The surface this binder covered lies on the biotin carboxyl carrier protein of a bacterial acetyl-CoA carboxylase. It consists of a proline-rich loop and the strands beside it, where aromatic rings and other greasy side chains sit among charged ones.

The target sequence: MSTMNAQLPGVFYRRPTPDHAPFVEVGGKVEPGQTIALIEVMKTYNEVKADRSGTVSRILLDDGDEVEAGQGIVEVDEV

The starting binder, a nanobody: EVQLQESGGGLVQAGGSLRLSCAASGSISSYLVMGWYRQAPGKQREVVAVILNSGTAFYVDSVKGRFTISRDNAKNTVYLQMNSLKPEDTAVYYCNVRKKRSGEGQEWGKGTLVTVSS

Modelled complex:
Amino acid sequence: MSTMNAQLPGVFYRRPTPDHAPFVEVGGKVEPGQTIALIEVMKTYNEVKADRSGTVSRILLDDGDEVEAGQGIVEVDEV
Amino acid sequence: EVQLQESGGGLVQAGGSLRLSCAASGSISSYLVMGWYRQAPGKQREVVAVILNSGTAFYVDSVKGRFTISRDNAKNTVYLQMNSLKPEDTAVYYCNVRKKRSGEGQEWGKGTLVTVSS
């Protein structure tokens, strides 16, 4: 089990819009390059992309939460 | 404030394709999120596809692999390519643009009817 971290500080979002399903959900598969979150920094949305393959075991933040650089956002059971 | 006009709807047989266009009256480059929504008779409007200013797109599960959203900032136009159409895709399709994902500065088109016959 490992944790993927934010590279930027800002406001965390787990879905592209409030009316869309989350980028990833617990139990879902992730692959490198897949968008797993957005971080809003100075009126711009920055995609956070997975850097490993696996199954999501936990999502550590929710829409609107503040996040710091280096903070964990998604836990993954690696393949 | 832009005005949006959808086109490309119509009647098509199951398995067919349509390409919807959404022309904006002005620049769309300041809109960070764009999307297509649909509303079938008697149902709530639902998200179909969303595209970020980066070009990354997201889809509802029922259309993944069949529909492709794209944007052309130079032409101030958003597209929805719909392949392998099913009767369940029958709905009025609406274009949406937003300054922010939350809905700030949101504008809607008037809709275009897509009817898919079996």

Residues are numbered sequentially along each chain, not by an antibody scheme. Every structure and binding outcome here was computed, and nothing was measured.

In the starting model, the binder's CDR1 lay against target strand residue Y45, while CDR2 stretched from the target's P16–H20 loop to its E47. CDR3 reached target Y13 and the start of that loop, and framework residues met target D19 and H20. Each round made one or two substitutions in the running best, beginning with this design.

Round 1 tried L52Q in CDR2, where the leucine rested against target L38 and E47. The L52Q form was predicted to grip the target less tightly, and the substitution was dropped. The model could not place this variant with confidence, so its contacts are unknown. A polar amide may be a poor replacement for a leucine next to a greasy target side chain.

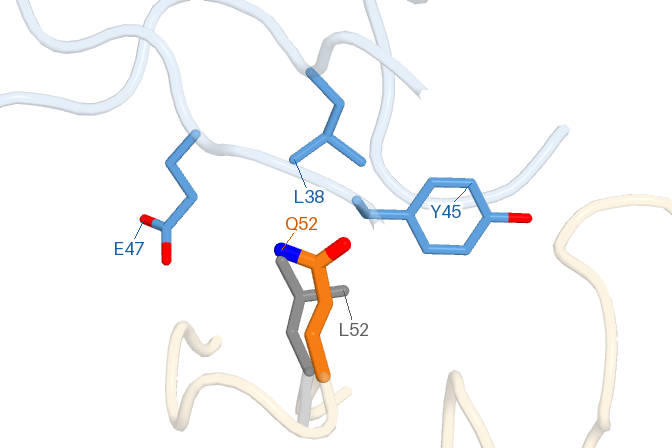
L52Q, with the variant laid onto the earlier pose near target L38, Y45 and E47; in the close-ups, the old side chain is gray, the new one orange and the target's residues blue. These views use one predicted model apiece and draw its polar contacts as dashes; the discussion ignores those that don't recur across predictions.

Round 2 made S54N, replacing a CDR2 serine that hydrogen-bonded to target E47. Benchmarked against the running best, the variant ranked about equally for predicted binding. The asparagine bonded to the backbone of target Y45 instead, so one polar contact seems to have paid for the other. Serine stayed.

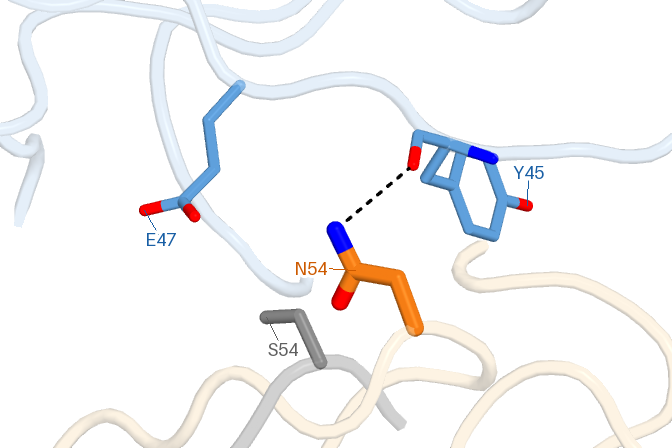
S54N beside target Y45 and E47.

Round 3 put R98Y into CDR3, where the arginine formed a salt bridge with target D19. Swapped into the running best, the change was predicted to impair binding, and it was not kept. No reliable pose emerged. Losing the charge pair may have hurt this design, though there were no contacts to confirm it.

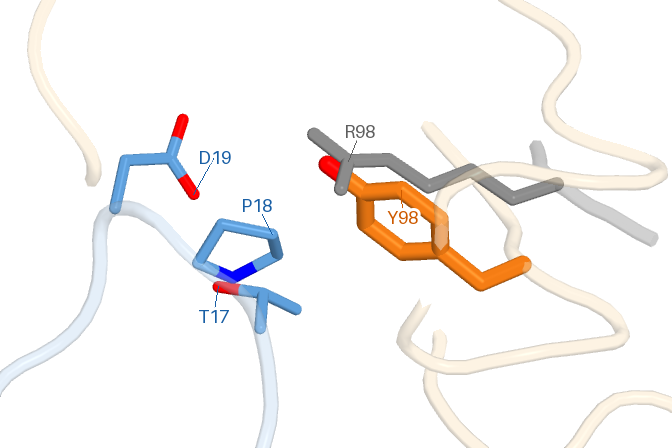
R98Y with target T17, P18 and D19.

Round 4 combined K100F and R101W in CDR3. The lysine had a salt bridge to target E40. The arginine lay against target Y13, P16, T17 and Y45, hydrogen-bonded to the backbone of R15 and P16, and paired with D63, while its own backbone bonded to Y45. The computed verdict was a probable improvement, and the pair entered the running best.

F100 now leaned on target K43. W101 nestled among target Y13, R15, T17, P18, Y45 and D63, keeping the hydrogen bonds to the R15 backbone and to Y45. Elsewhere, binder V50 gained target P16 and binder L52 lost target L38. Broad ring packing plausibly outweighed the lost salt bridges, but this round alone could not divide the credit between the substitutions.

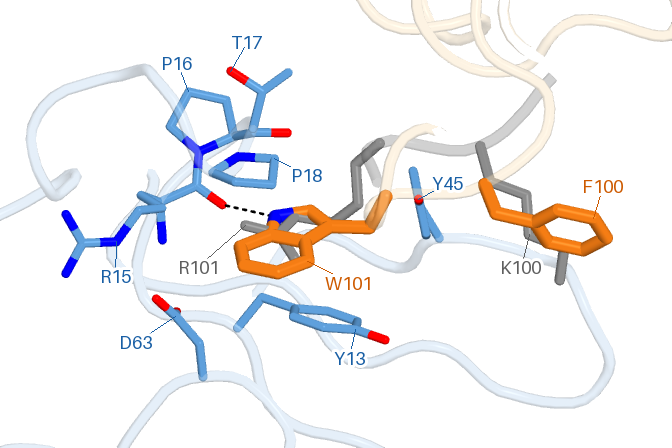
R101W and K100F, with target Y13, R15, P16, T17, P18, Y45 and D63.

Round 5 tested Y59H, at a CDR2 position that only grazed target H20. With histidine there, affinity was predicted to rise, and the substitution was carried forward. The new ring also just brushed H20, and neighbouring binder F58 lost its contact with that residue. These contacts do not explain the gain.

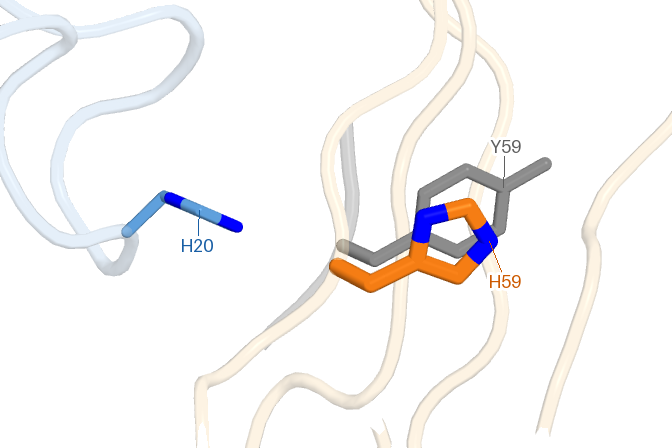
Y59H near target H20.

Round 6 made W101S, exchanging the binder tryptophan that lay between target Y13, Y45 and the loop. Against the running best, predicted binding was far weaker, and tryptophan stayed. The variant had no dependable pose. Serine is much too small to span that site, so most of the packing was presumably lost.

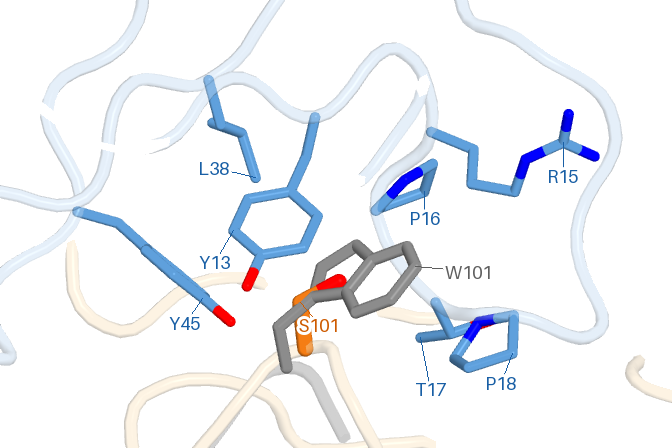
W101S with target Y13, R15, P16, T17, P18, L38 and Y45.

Round 7 tried F58W in CDR2, where the phenylalanine sat against target P16, F23 and T35. The F58W form was expected to hold the target less tightly and was set aside. The tryptophan kept those partners and added H20, while binder F100 regained a contact with target K43 that had lapsed. Touching more did not help, perhaps because the larger ring fitted less comfortably.

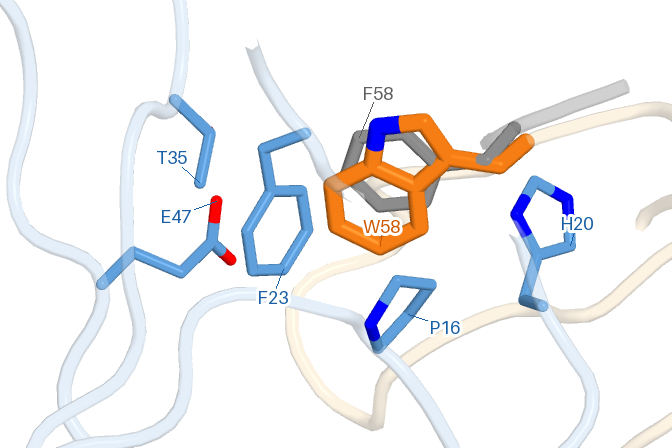
F58W among target P16, H20, F23, T35 and E47.

Round 8 made W101R, returning the starting residue to the site by target Y13 and Y45 while leaving binder F100 and H59 in place. The variant ranked far below the running best for predicted binding, could not be positioned with confidence, and was discarded. This isolated position 101: in this background, tryptophan mattered greatly. Its rigid, flat ring probably suits the site better than a flexible charged chain does.

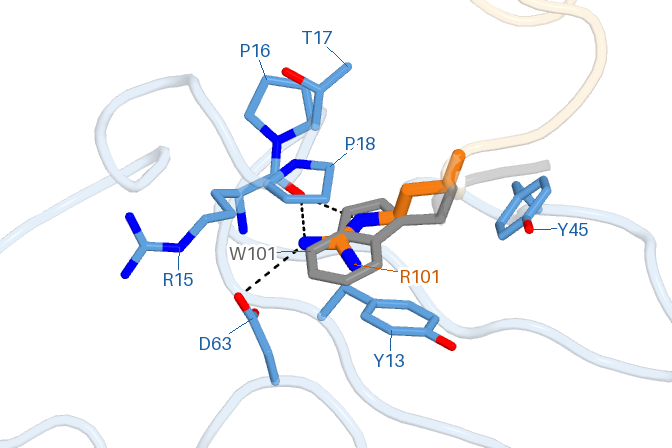
W101R with target Y13, R15, P16, T17, P18, Y45 and D63.

Round 9 introduced L32P in CDR1, where the leucine lay against target Y45. The change was predicted to impair binding, so leucine remained. Proline still touched Y45, but binder V33 lost the contact it had by then with target T17, and binder V50 lost target H20. Proline restricts the backbone and has less reach, either of which could have unsettled the fit.

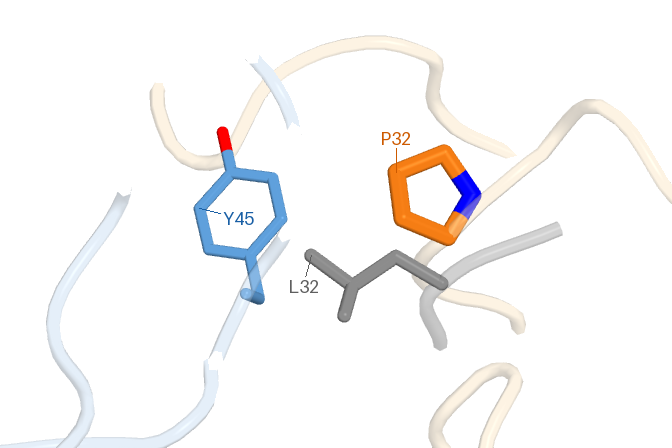
L32P against target Y45.

Round 10 returned to R98Y. In the current running best, the arginine rested on target T17 and no longer formed its salt bridge. The prediction was a probable impairment, and the substitution was left out. Tyrosine touched target T17 and P18 and hydrogen-bonded to D19, and binder F100 met target K43. However, binder F58 lost target P16 and T35, so a local gain may have cost packing elsewhere.

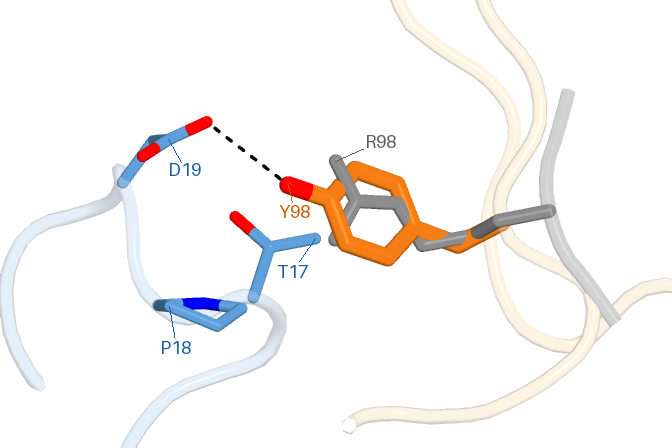
R98Y alongside target T17, P18 and D19.

Round 11 tried W101M, again replacing the ring between target Y13, Y45 and the loop. With methionine, affinity was expected to fall steeply, and it was not adopted. It reached target Y13, P16, T17, P18 and Y45 and kept the backbone bond to Y45, but lost D63 and both the packing and the hydrogen bond at R15. Binder V47 and V50 also let go of target H20. Being greasy was apparently not enough without the indole's breadth and its hydrogen-bond donor.

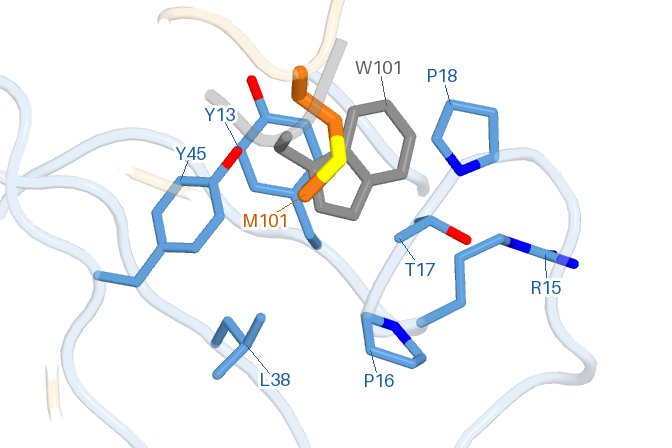
W101M with target Y13, R15, P16, T17, P18, L38 and Y45.

Round 12 paired W101M with S102Y, changing both that tryptophan and the next binder residue, a serine that barely reached target P18. Predicted binding was weaker than for the running best, and neither substitution was kept. Methionine made the same contacts as before, while tyrosine settled against target Y13 and P18. The drop was milder than with W101M alone, suggesting that the added ring made up for part of the missing tryptophan.

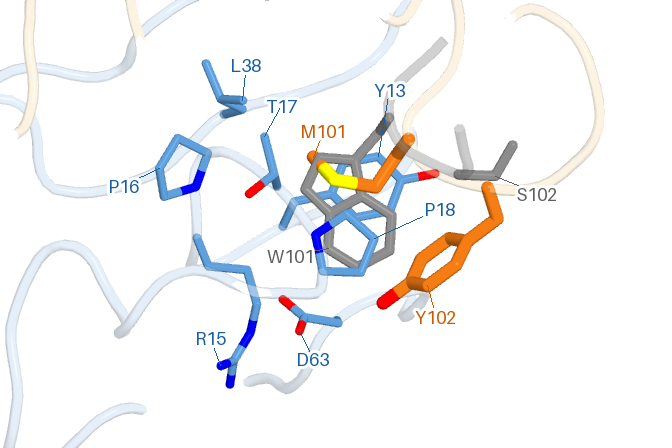
W101M and S102Y, with target Y13, R15, P16, T17, P18, L38 and D63.

Round 13 made L32D, another substitution for the CDR1 leucine on target Y45. This form was predicted to grip far less tightly and was rejected. Aspartate still met Y45, but surrounding contacts shifted, with binder V33 and R98 both losing target T17. Pressing a carboxylate against an aromatic ring probably strips it of water for little return. Like proline, it is also a poor match for leucine's nonpolar bulk.

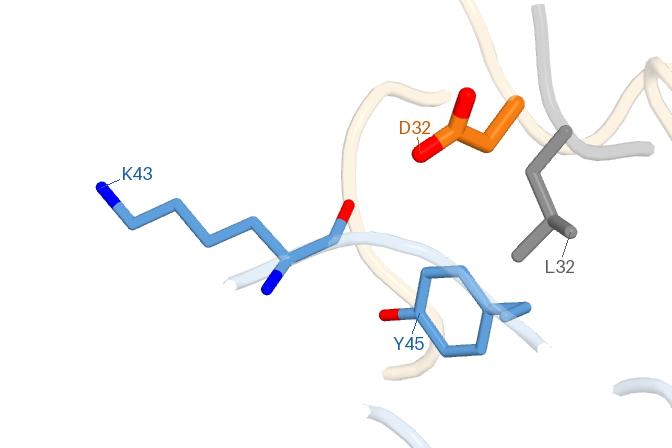
L32D near target K43 and Y45.

Round 14 tested T56H in CDR2, where the threonine hydrogen-bonded to target E47. The variant ranked lower than the running best for predicted binding, and threonine stayed. Histidine kept a hydrogen bond to E47 and also lay against it, so the contacts offer no clear reason for the loss.

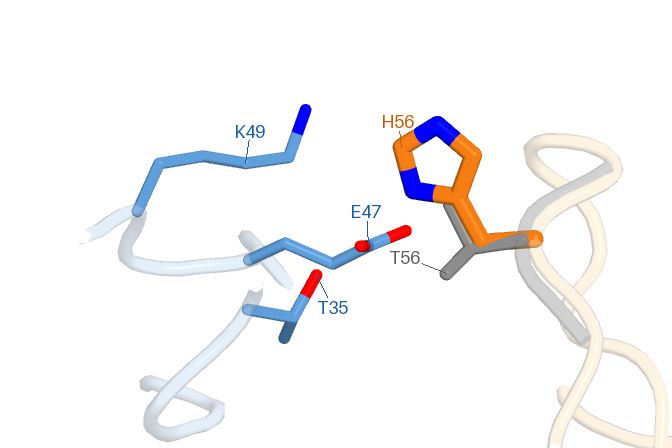
T56H with target T35, E47 and K49.

Round 15 made V33A in CDR1, where the valine touched target T17. The change was predicted to boost binding and joined the running best. Alanine had no lasting contact with the target. Instead, binder V50 moved from target P16 to T17, F58 regained target H20, and F100 met target K43. A smaller side chain may have given its neighbours room to settle.

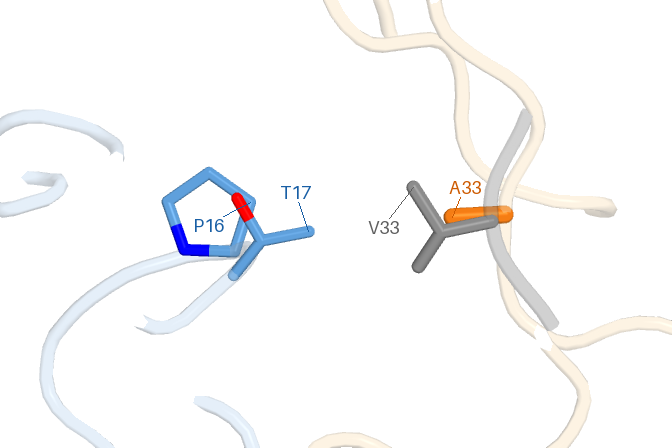
V33A near target P16 and T17.

Round 16 combined L32M and W101K, replacing the binder leucine on target Y45 and the tryptophan beside the target loop. The model pointed to a large impairment, and both were dropped. Methionine reached target P16, L38 and Y45, but lysine merely skimmed Y13, while binder F100 shifted from target K43 to Y13 and R15. Given the other results at position 101, losing tryptophan was the likely cause, though L32M was never tested alone.

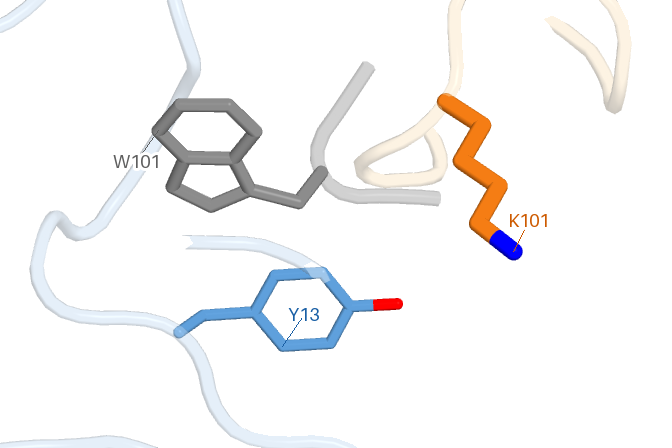
W101K near target Y13, with the old binder laid onto the new pose.

Round 17 made H59Y, restoring the original residue where the histidine lightly touched target H20. Affinity was predicted to hold about steady, so histidine remained. The tyrosine's backbone hydrogen-bonded to H20. The earlier advantage of histidine was evidently not a general one, and may have depended on the rest of the design.

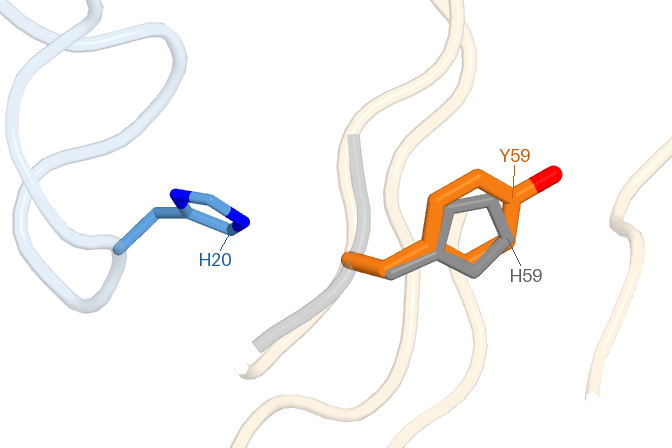
H59Y beside target H20.

Round 18 tried R98Y in the design that now carried A33, with the arginine again resting on target T17. Against the running best, predicted binding was roughly equivalent, and arginine was retained. Tyrosine lay along target T17, P18 and D19 and hydrogen-bonded to D19, while binder V47 lost target D19 and V50 lost T17. Its cost seems to depend on its surroundings, but in no background did it bring a predicted gain.

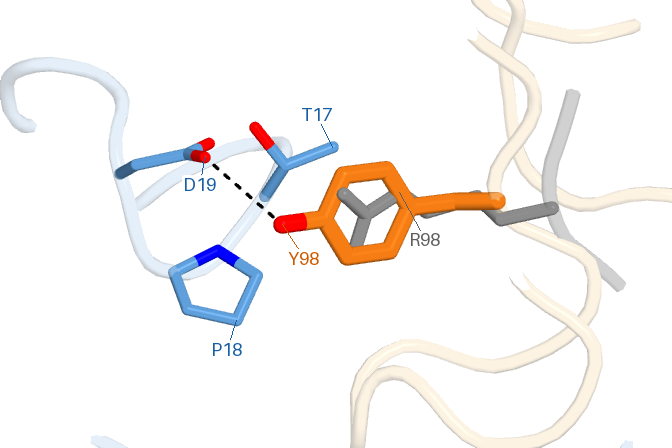
R98Y next to target T17, P18 and D19.

The best design overall was the one from round 15, carrying V33A, Y59H, K100F and R101W. It ranked far above the start for predicted binding, and its interface was modelled with confidence.

Its sequence: EVQLQESGGGLVQAGGSLRLSCAASGSISSYLAMGWYRQAPGKQREVVAVILNSGTAFHVDSVKGRFTISRDNAKNTVYLQMNSLKPEDTAVYYCNVRKFWSGEGQEWGKGTLVTVSS

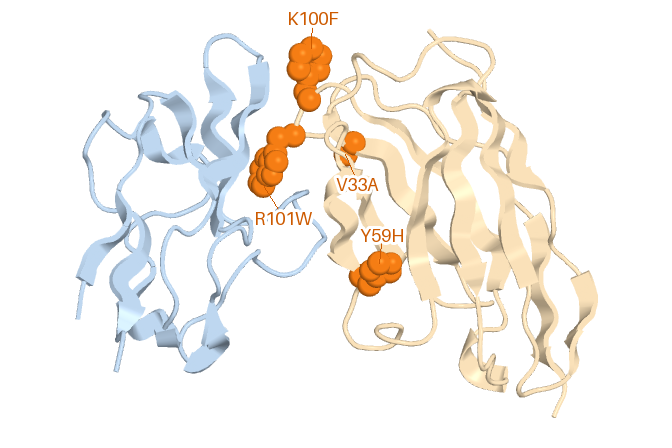
The whole final complex, with the target in pale blue, the binder in pale orange and the side chains that differ from the start as orange spheres.

Above all, the predictions favor tryptophan at binder position 101, packed among target Y13, R15, T17, P18, Y45 and D63 and hydrogen-bonded to the R15 backbone. Small, charged and flexible greasy replacements all fared much worse. Around it, they favor leucine at 32 against target Y45, a small alanine at 33, and phenylalanine at 58 against target P16, H20, F23 and T35. Near target E47, they favor leucine at 52 and compact hydrogen-bonding residues at 54 and 56, with serine or asparagine equally acceptable at 54.

Binder Y37 and V47 at target D19 and H20, V50 and R98 at T17, and F100 at K43 completed the modelled interface. Of these, Y37, V47 and V50 were never varied, and F100 was never assessed separately. Position 59 accepted histidine or tyrosine in the best design. The predictions argue against proline or aspartate at 32, glutamine at 52, and larger rings at 56 and 58, even when a substitution adds contacts.